The starting design was a 76-residue minibinder set against a calponin-homology (CH) domain-containing protein from Percomorphaceae.

Target: MALNMAKNVAVNSGKKNCYELLAWLNETLQTGFTKLEQLWTGAAYCQLMDLLFPGSMDVSRVQFQSSNTVDSIHNYSLLQTAFRTVGVVRFIPIESLIKRNSAVSLSFLQWFKQFFDENNKGGEYHALEARGGQSIANISHLFLVSVL

Starting design: QSEIEKILAKILFRQMRKIVRKALKDDPDEAKKMIKMLDEEEKDFYDSDDSDSFDDVINLYDVVVKIMKEEDDDDQ

The two are predicted to dock like this:
């Protein structure tokens, strides 16, 4: 019951939990997300799988910079394949994510953070290099890394 | 993979390609890109022995139906 209560509180808390999750994601993937909606293309989730399970994701096929529906469906198809490859049994609510449904997007990112924490081995990962220096959905990483 | 799941998957991929060609008839480059993605996904399905792969085909079919139809209707 404690897990269900924390999940419900996070959904009701909205923006604060969203910003904390986005800060984690930006630090982890060297990005500059400021809104949940910017995750709609699925590219960030794909790269998290590459980090967690080397070989589960063909990063060269991920549409990092694109922000259109066809490329987004492609990215989520890759995400489904990565989940299947490593044995993750989790429904991906692709329609709602692509449509930028705020509650679903927050819930999915919350789940992904928990999943990440349970599976992260703590190794070094150079996210920007791994995606060939590409931005994600045209969002600059300059705030977090290249200022130095 | 059961033989029934293989037959159903073939039907679903055929329907998805039909939907994509109709929805993107005025954007052949985009249609071609999505057809290629569907062909790759179908190949992955047949190469897999995991029953979870059929659930992924069902999810993809549902998304293609809902999003490609809604993309056509967005300009109401």

The binder sat on its second and third helices. From helix 2, M34 and M37 packed against the target's V70, I73 and H74, while K33 and E40 formed salt bridges with the target's D71 and R61. Helix 3 ran from the target's Q80 and R84, past F91 and I94, to E95, I98 and K99. All structures and effects described here come from structure prediction rather than measurement, and real binding may differ.

## Trial 1: I67→Q

With the starting design as the baseline, I67→Q sharply lowered predicted affinity. The isoleucine, on helix 3, had packed against the target's E95 and I98. With glutamine, the binder could not be placed reliably, which suggests that a polar amide is a poor partner for this partly greasy patch.

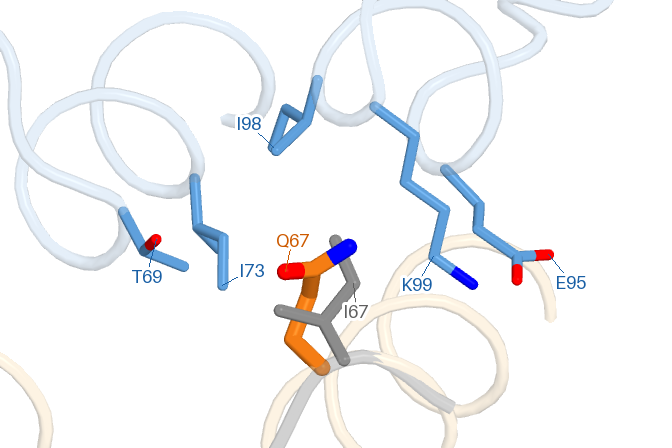
I67→Q laid onto the earlier pose near the target's E95 and I98, with the old side chain gray, the new one orange and target residues blue. Only one of the repeated predictions is pictured each time, with dashes for its possible hydrogen bonds; the text goes by what most predictions agree on, which may be fewer bonds.

## Trial 2: V63→L and E70→R

The form carrying V63→L and E70→R was predicted to grip the target far less tightly. On helix 3, V63 had touched the target's I73 and I94, and E70 had paired with the target's K99. No dependable pose emerged. Leucine may have crowded the site, or arginine may have repelled K99, but the two effects could not be separated.

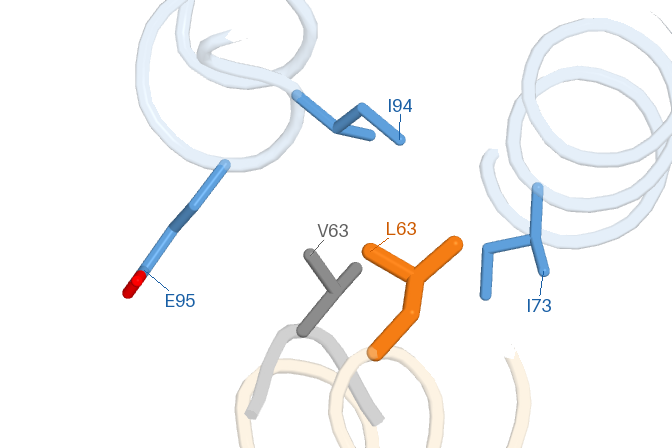
V63→L beside the target's I73, I94 and E95.

## Trial 3: V63→T

V63→T strengthened predicted binding, and this design became the current lead. Threonine has nearly the same branched shape as valine, with a hydroxyl replacing one methyl, and it still packed on the target's I73 and I94. The similar shape probably explains the fit, though the contacts do not explain the gain.

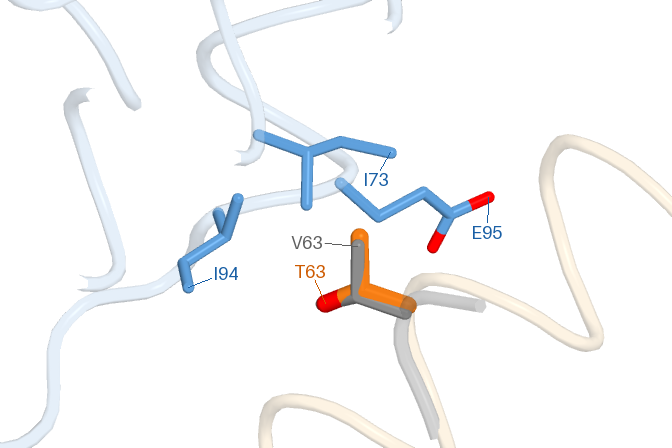
V63→T with the target's I73, I94 and E95.

## Trial 4: D56→Y

Relative to the current lead, D56→Y cut predicted affinity steeply. The aspartate, on helix 3, had packed on the target's Q80 and R84, with a backbone hydrogen bond to the former and a salt bridge to the latter. Tyrosine kept the packing but traded those bonds for a hydrogen bond to the backbone of the target's V88. The binder's E41 and D44 paired with R84 instead, apparently without making up the loss.

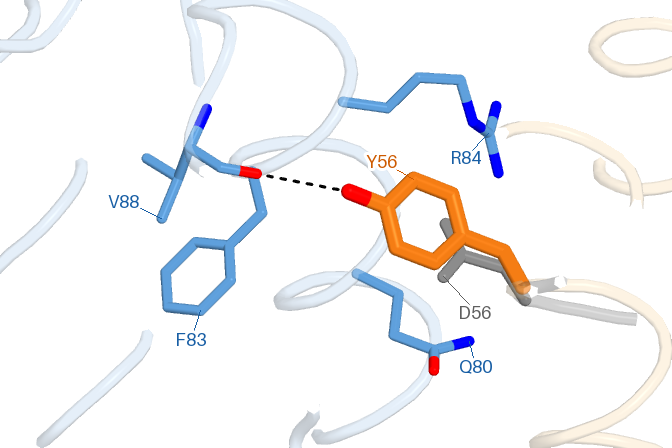
D56→Y among the target's Q80, F83, R84 and V88.

## Trial 5: L60→F

The L60→F form held the target much less tightly in the model. On helix 3, leucine had only grazed the target's I73, whereas phenylalanine packed on both I73 and S77. The binder's M37 and I67 also gained contacts, but its T63 lost touch with I73. The ring may have disturbed the neighboring fit.

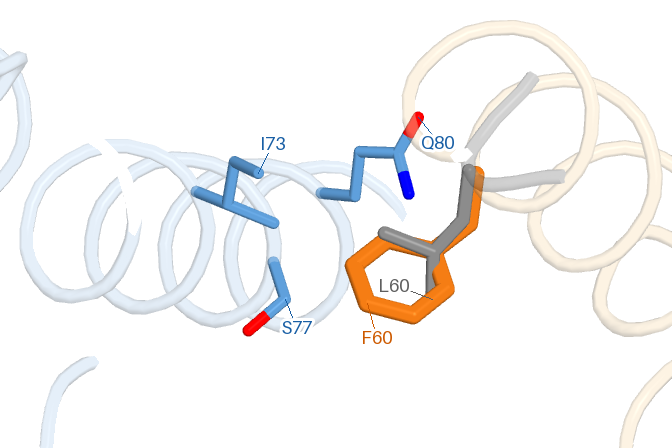
L60→F next to the target's I73, S77 and Q80.

## Trial 6: E41→N and E70→V

Together, E41→N and E70→V left predicted binding about unchanged, and the current lead stayed. Position 41, on helix 2, gave up its hydrogen bond to the target's S77. Position 70 lost its salt bridge to the target's K99, but also shed a negative charge close to the target's E95. The binder's N59 gained packing on the target's I94. These changes may have balanced, or each may have mattered little.

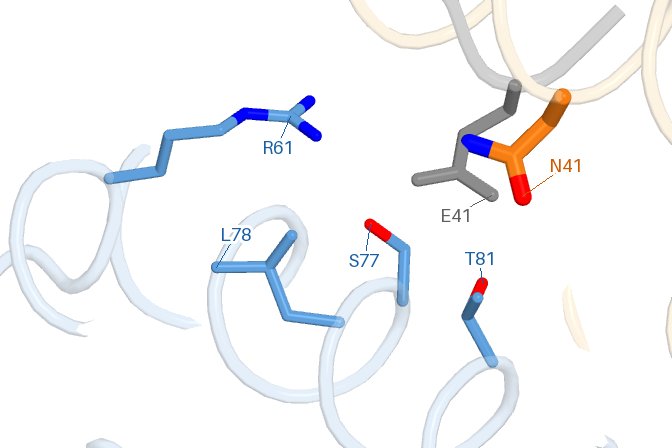
E41→N near the target's R61, S77, L78 and T81.

## Trial 7: E40→L

Against the current lead, E40→L greatly lowered expected affinity. The glutamate, on helix 2, had formed a salt bridge with the target's R61. Leucine made no lasting contact with the target, and the binder adopted a different pose, so the charge pair may have helped hold it in position.

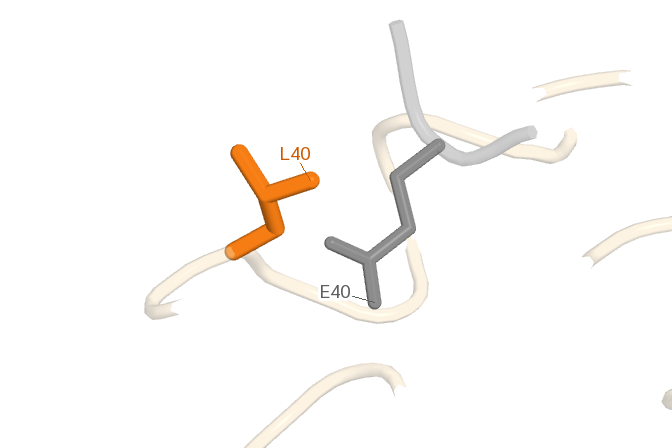
E40→L, with the old binder laid onto the new pose and no target residue close enough to draw.

## Trial 8: D56→E

The D56→E binder was predicted to grip far more loosely. Glutamate preserved the salt bridge to the target's R84 and the packing on Q80 and R84, but the backbone hydrogen bond to Q80 disappeared. Charge alone was evidently not enough, and one extra methylene may have spoiled the spacing.

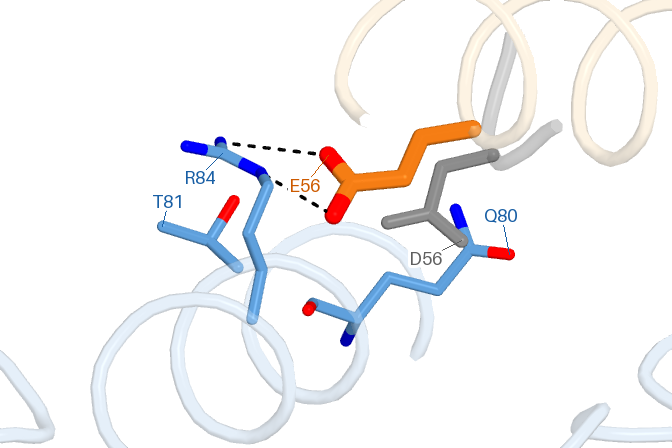
D56→E with the target's Q80, T81 and R84.

## Trial 9: E41→L and K66→M

E41→L with K66→M greatly weakened modelled binding. Leucine still touched the target's S77 but could not hydrogen-bond to it. On helix 3, methionine packed on the target's E95 as lysine had, now without a complementary charge. The binder's E30, M37 and I67 gained packing elsewhere. Either mutation could have caused the drop, although the S77 bond had also been lost in trial 6 with no net cost.

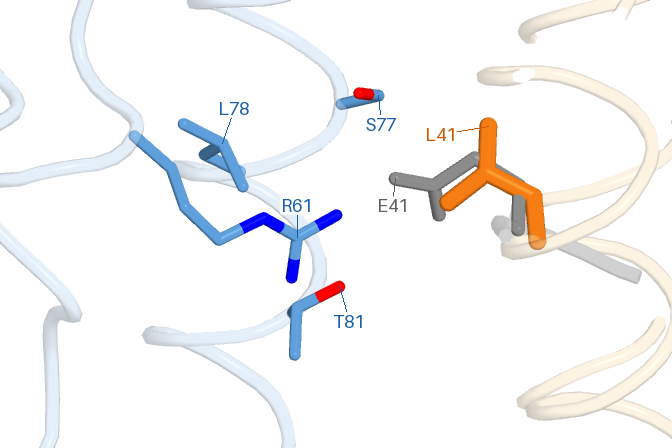
E41→L near the target's R61, S77, L78 and T81.

## Trial 10: I67→F

Compared with the current lead, I67→F brought predicted affinity far down. Isoleucine had rested on the target's E95 and I98, and with phenylalanine the model found no trustworthy arrangement. Read alongside the glutamine result, this suggests that the site needs a hydrophobic side chain of modest size.

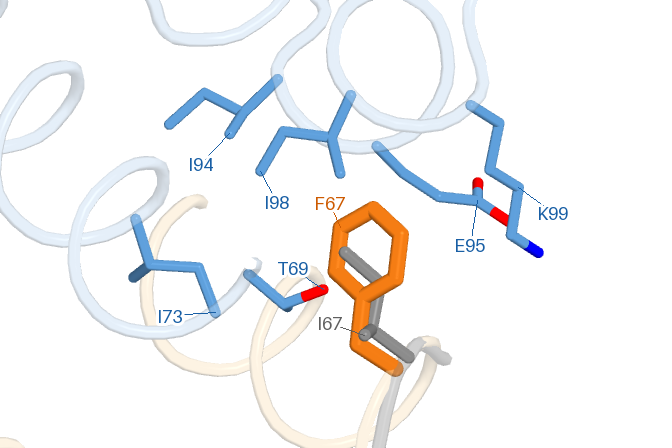
I67→F laid onto the earlier pose, near the target's I73, E95 and I98.

## Trial 11: N59→S

The N59→S form had a much looser predicted grip. From helix 3, asparagine had hydrogen-bonded to the target's Q80 and the backbone of I92 while packing on F91. The serine variant had no well-defined pose. An amide can donate and accept hydrogen bonds in different directions, and a short hydroxyl probably could not span both partners.

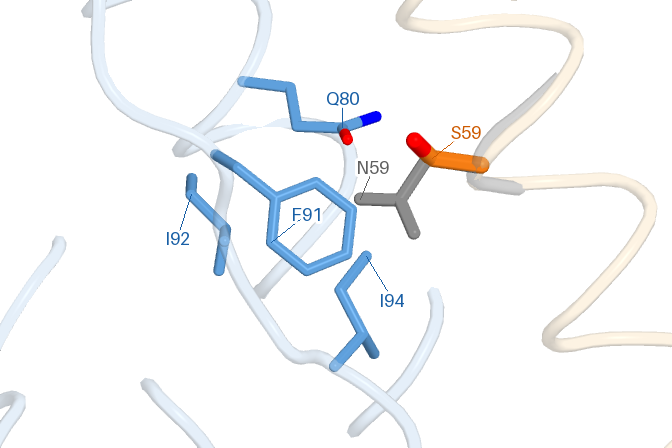
N59→S laid onto the earlier pose, among the target's Q80, F91, I92 and I94.

## Trial 12: M37→L and D50→N

M37→L with D50→N strengthened computed binding, and both entered the current lead. On helix 2, methionine had packed on the target's H74, and leucine touched I73 as well. In a binder loop, asparagine packed on the target's R84 just as aspartate had. Broader hydrophobic packing is a plausible explanation, but neither mutation was tested alone.

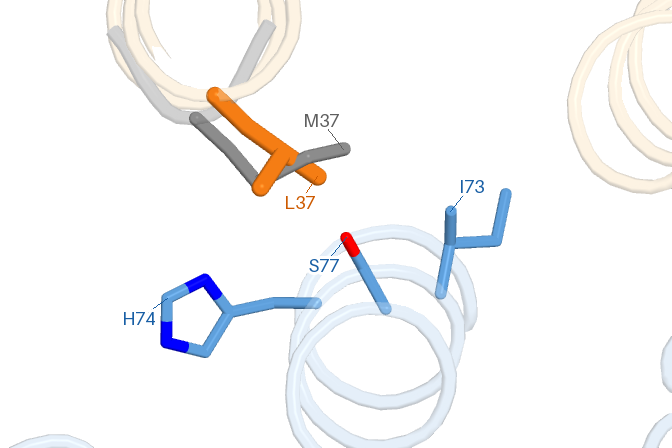
M37→L against the target's I73, H74 and S77.

## Trial 13: E40→I

With the updated lead as the baseline, E40→I lowered predicted affinity. The salt bridge to the target's R61 gave way to a glancing contact. Like leucine before it, isoleucine offered the arginine no opposite charge, the likely cause of both losses.

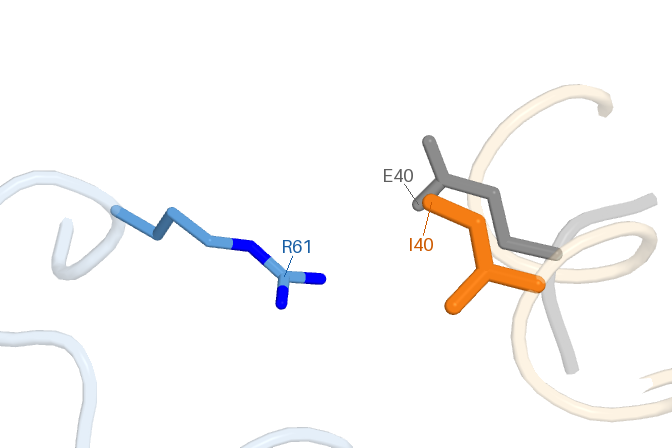
E40→I beside the target's R61.

## Trial 14: E30→Q

The E30→Q form was predicted to grip more tightly and took over as the current lead. The glutamate, on helix 2, had sat close to the target's negatively charged D71. Glutamine, similar in size but neutral, packed on the target's V70 and probably relieved that repulsion.

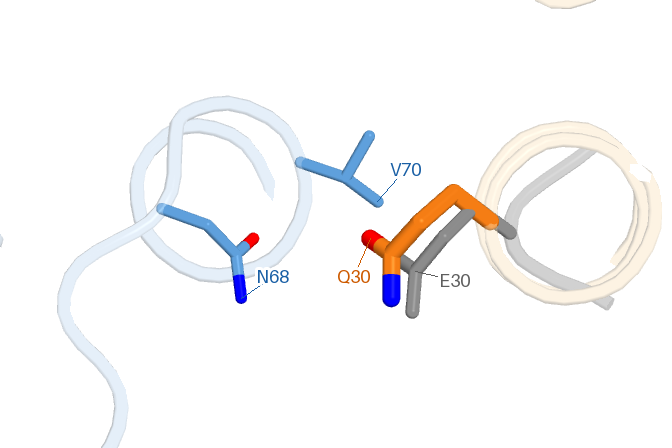
E30→Q near the target's N68 and V70.

## Trial 15: M16→A and K66→R

M16→A with K66→R weakened predicted binding. Position 16, on helix 1, made no sustained target contact in either form. Arginine kept lysine's packing on the target's E95 and added a salt bridge, while the binder's I67 shifted from E95 to the target's T69 and I73. The binder's E41 also hydrogen-bonded to the target's S77. The shift at I67 or poorer packing within the binder might be responsible, but the contacts do not settle it.

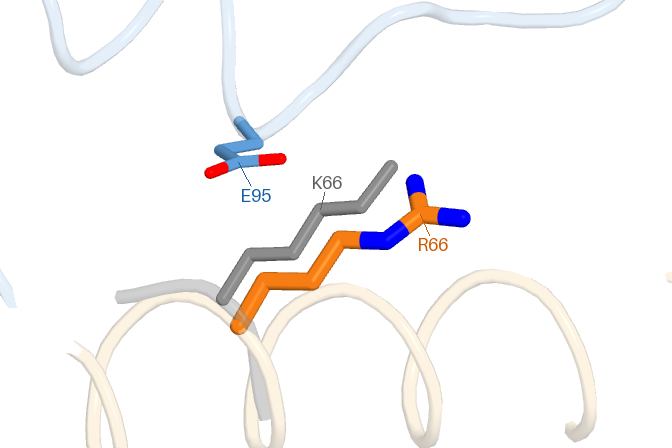
K66→R with the target's E95.

## Trial 16: Q30→R

Set against the current lead, Q30→R sharply reduced expected affinity. Arginine packed on the target's V70, as glutamine had, and gained no salt bridge with nearby D71. The contacts leave the drop unexplained, but removing a negative charge here had helped where adding a long, positive side chain did not.

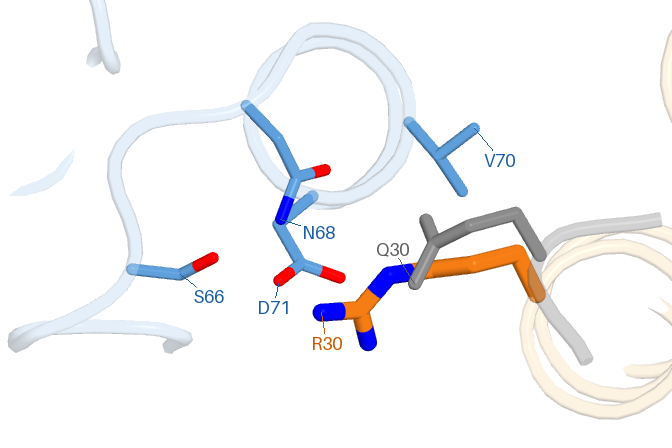
Q30→R among the target's S66, N68, V70 and D71.

## Trial 17: L24→I and D56→S

The form with L24→I and D56→S gripped far less tightly in the prediction. Position 24, on helix 1, only brushed the target's V70 with either residue. At position 56, serine replaced the salt bridge to the target's R84 with a hydrogen bond and lost the packing on Q80. Given the earlier results there, losing aspartate is the likelier cause, though the pairing leaves doubt.

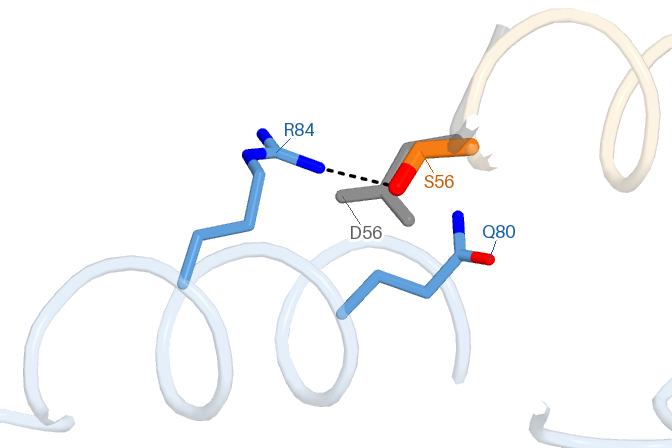
D56→S with the target's Q80 and R84.

## The final design

The best design came from trial 14 and carried E30→Q, M37→L, D50→N and V63→T. It was predicted to bind far better than the starting design, with a confidently modelled interface.

Final design: QSEIEKILAKILFRQMRKIVRKALKDDPDQAKKMIKLLDEEEKDFYDSDNSDSFDDVINLYDTVVKIMKEEDDDDQ

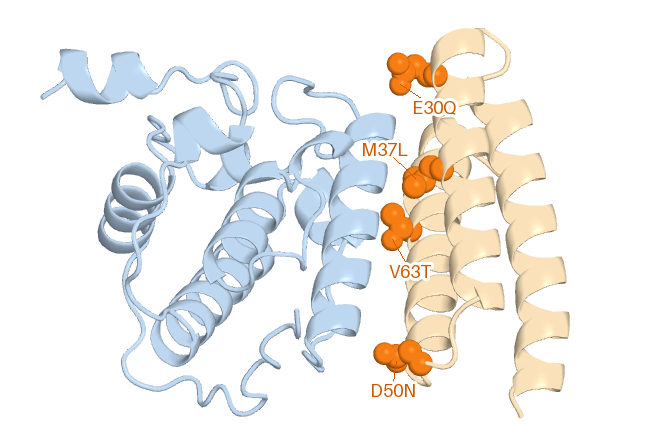
The final complex, with the target pale blue, the binder pale orange and side chains that differ from the start as orange spheres.

## What this target wants

The predictions favor moderately sized side chains over the target's hydrophobic patch of V70, I73, I94 and I98. The binder covered it with M34, L37, T63 and I67. Threonine outdid valine at 63, and isoleucine outdid both a polar and an aromatic replacement at 67.

Around that patch, they favor precisely matched polar groups: the binder's N59 bridging the target's Q80 and I92 backbone, the short acid D56 facing the target's R84, and E40 facing the target's R61. Near the target's D71, neutral glutamine at binder position 30 fared better than either charged residue tried. The binder's K33 and E70 also formed salt bridges, though the first was never tested and the second was lost in a double mutant at little predicted cost.

The predictions argue against aromatic rings at binder positions 56, 60 and 67, greasy replacements at 40, and a shortened side chain at 59. Extra contacts alone were a poor guide, since several variants gained them while losing predicted affinity.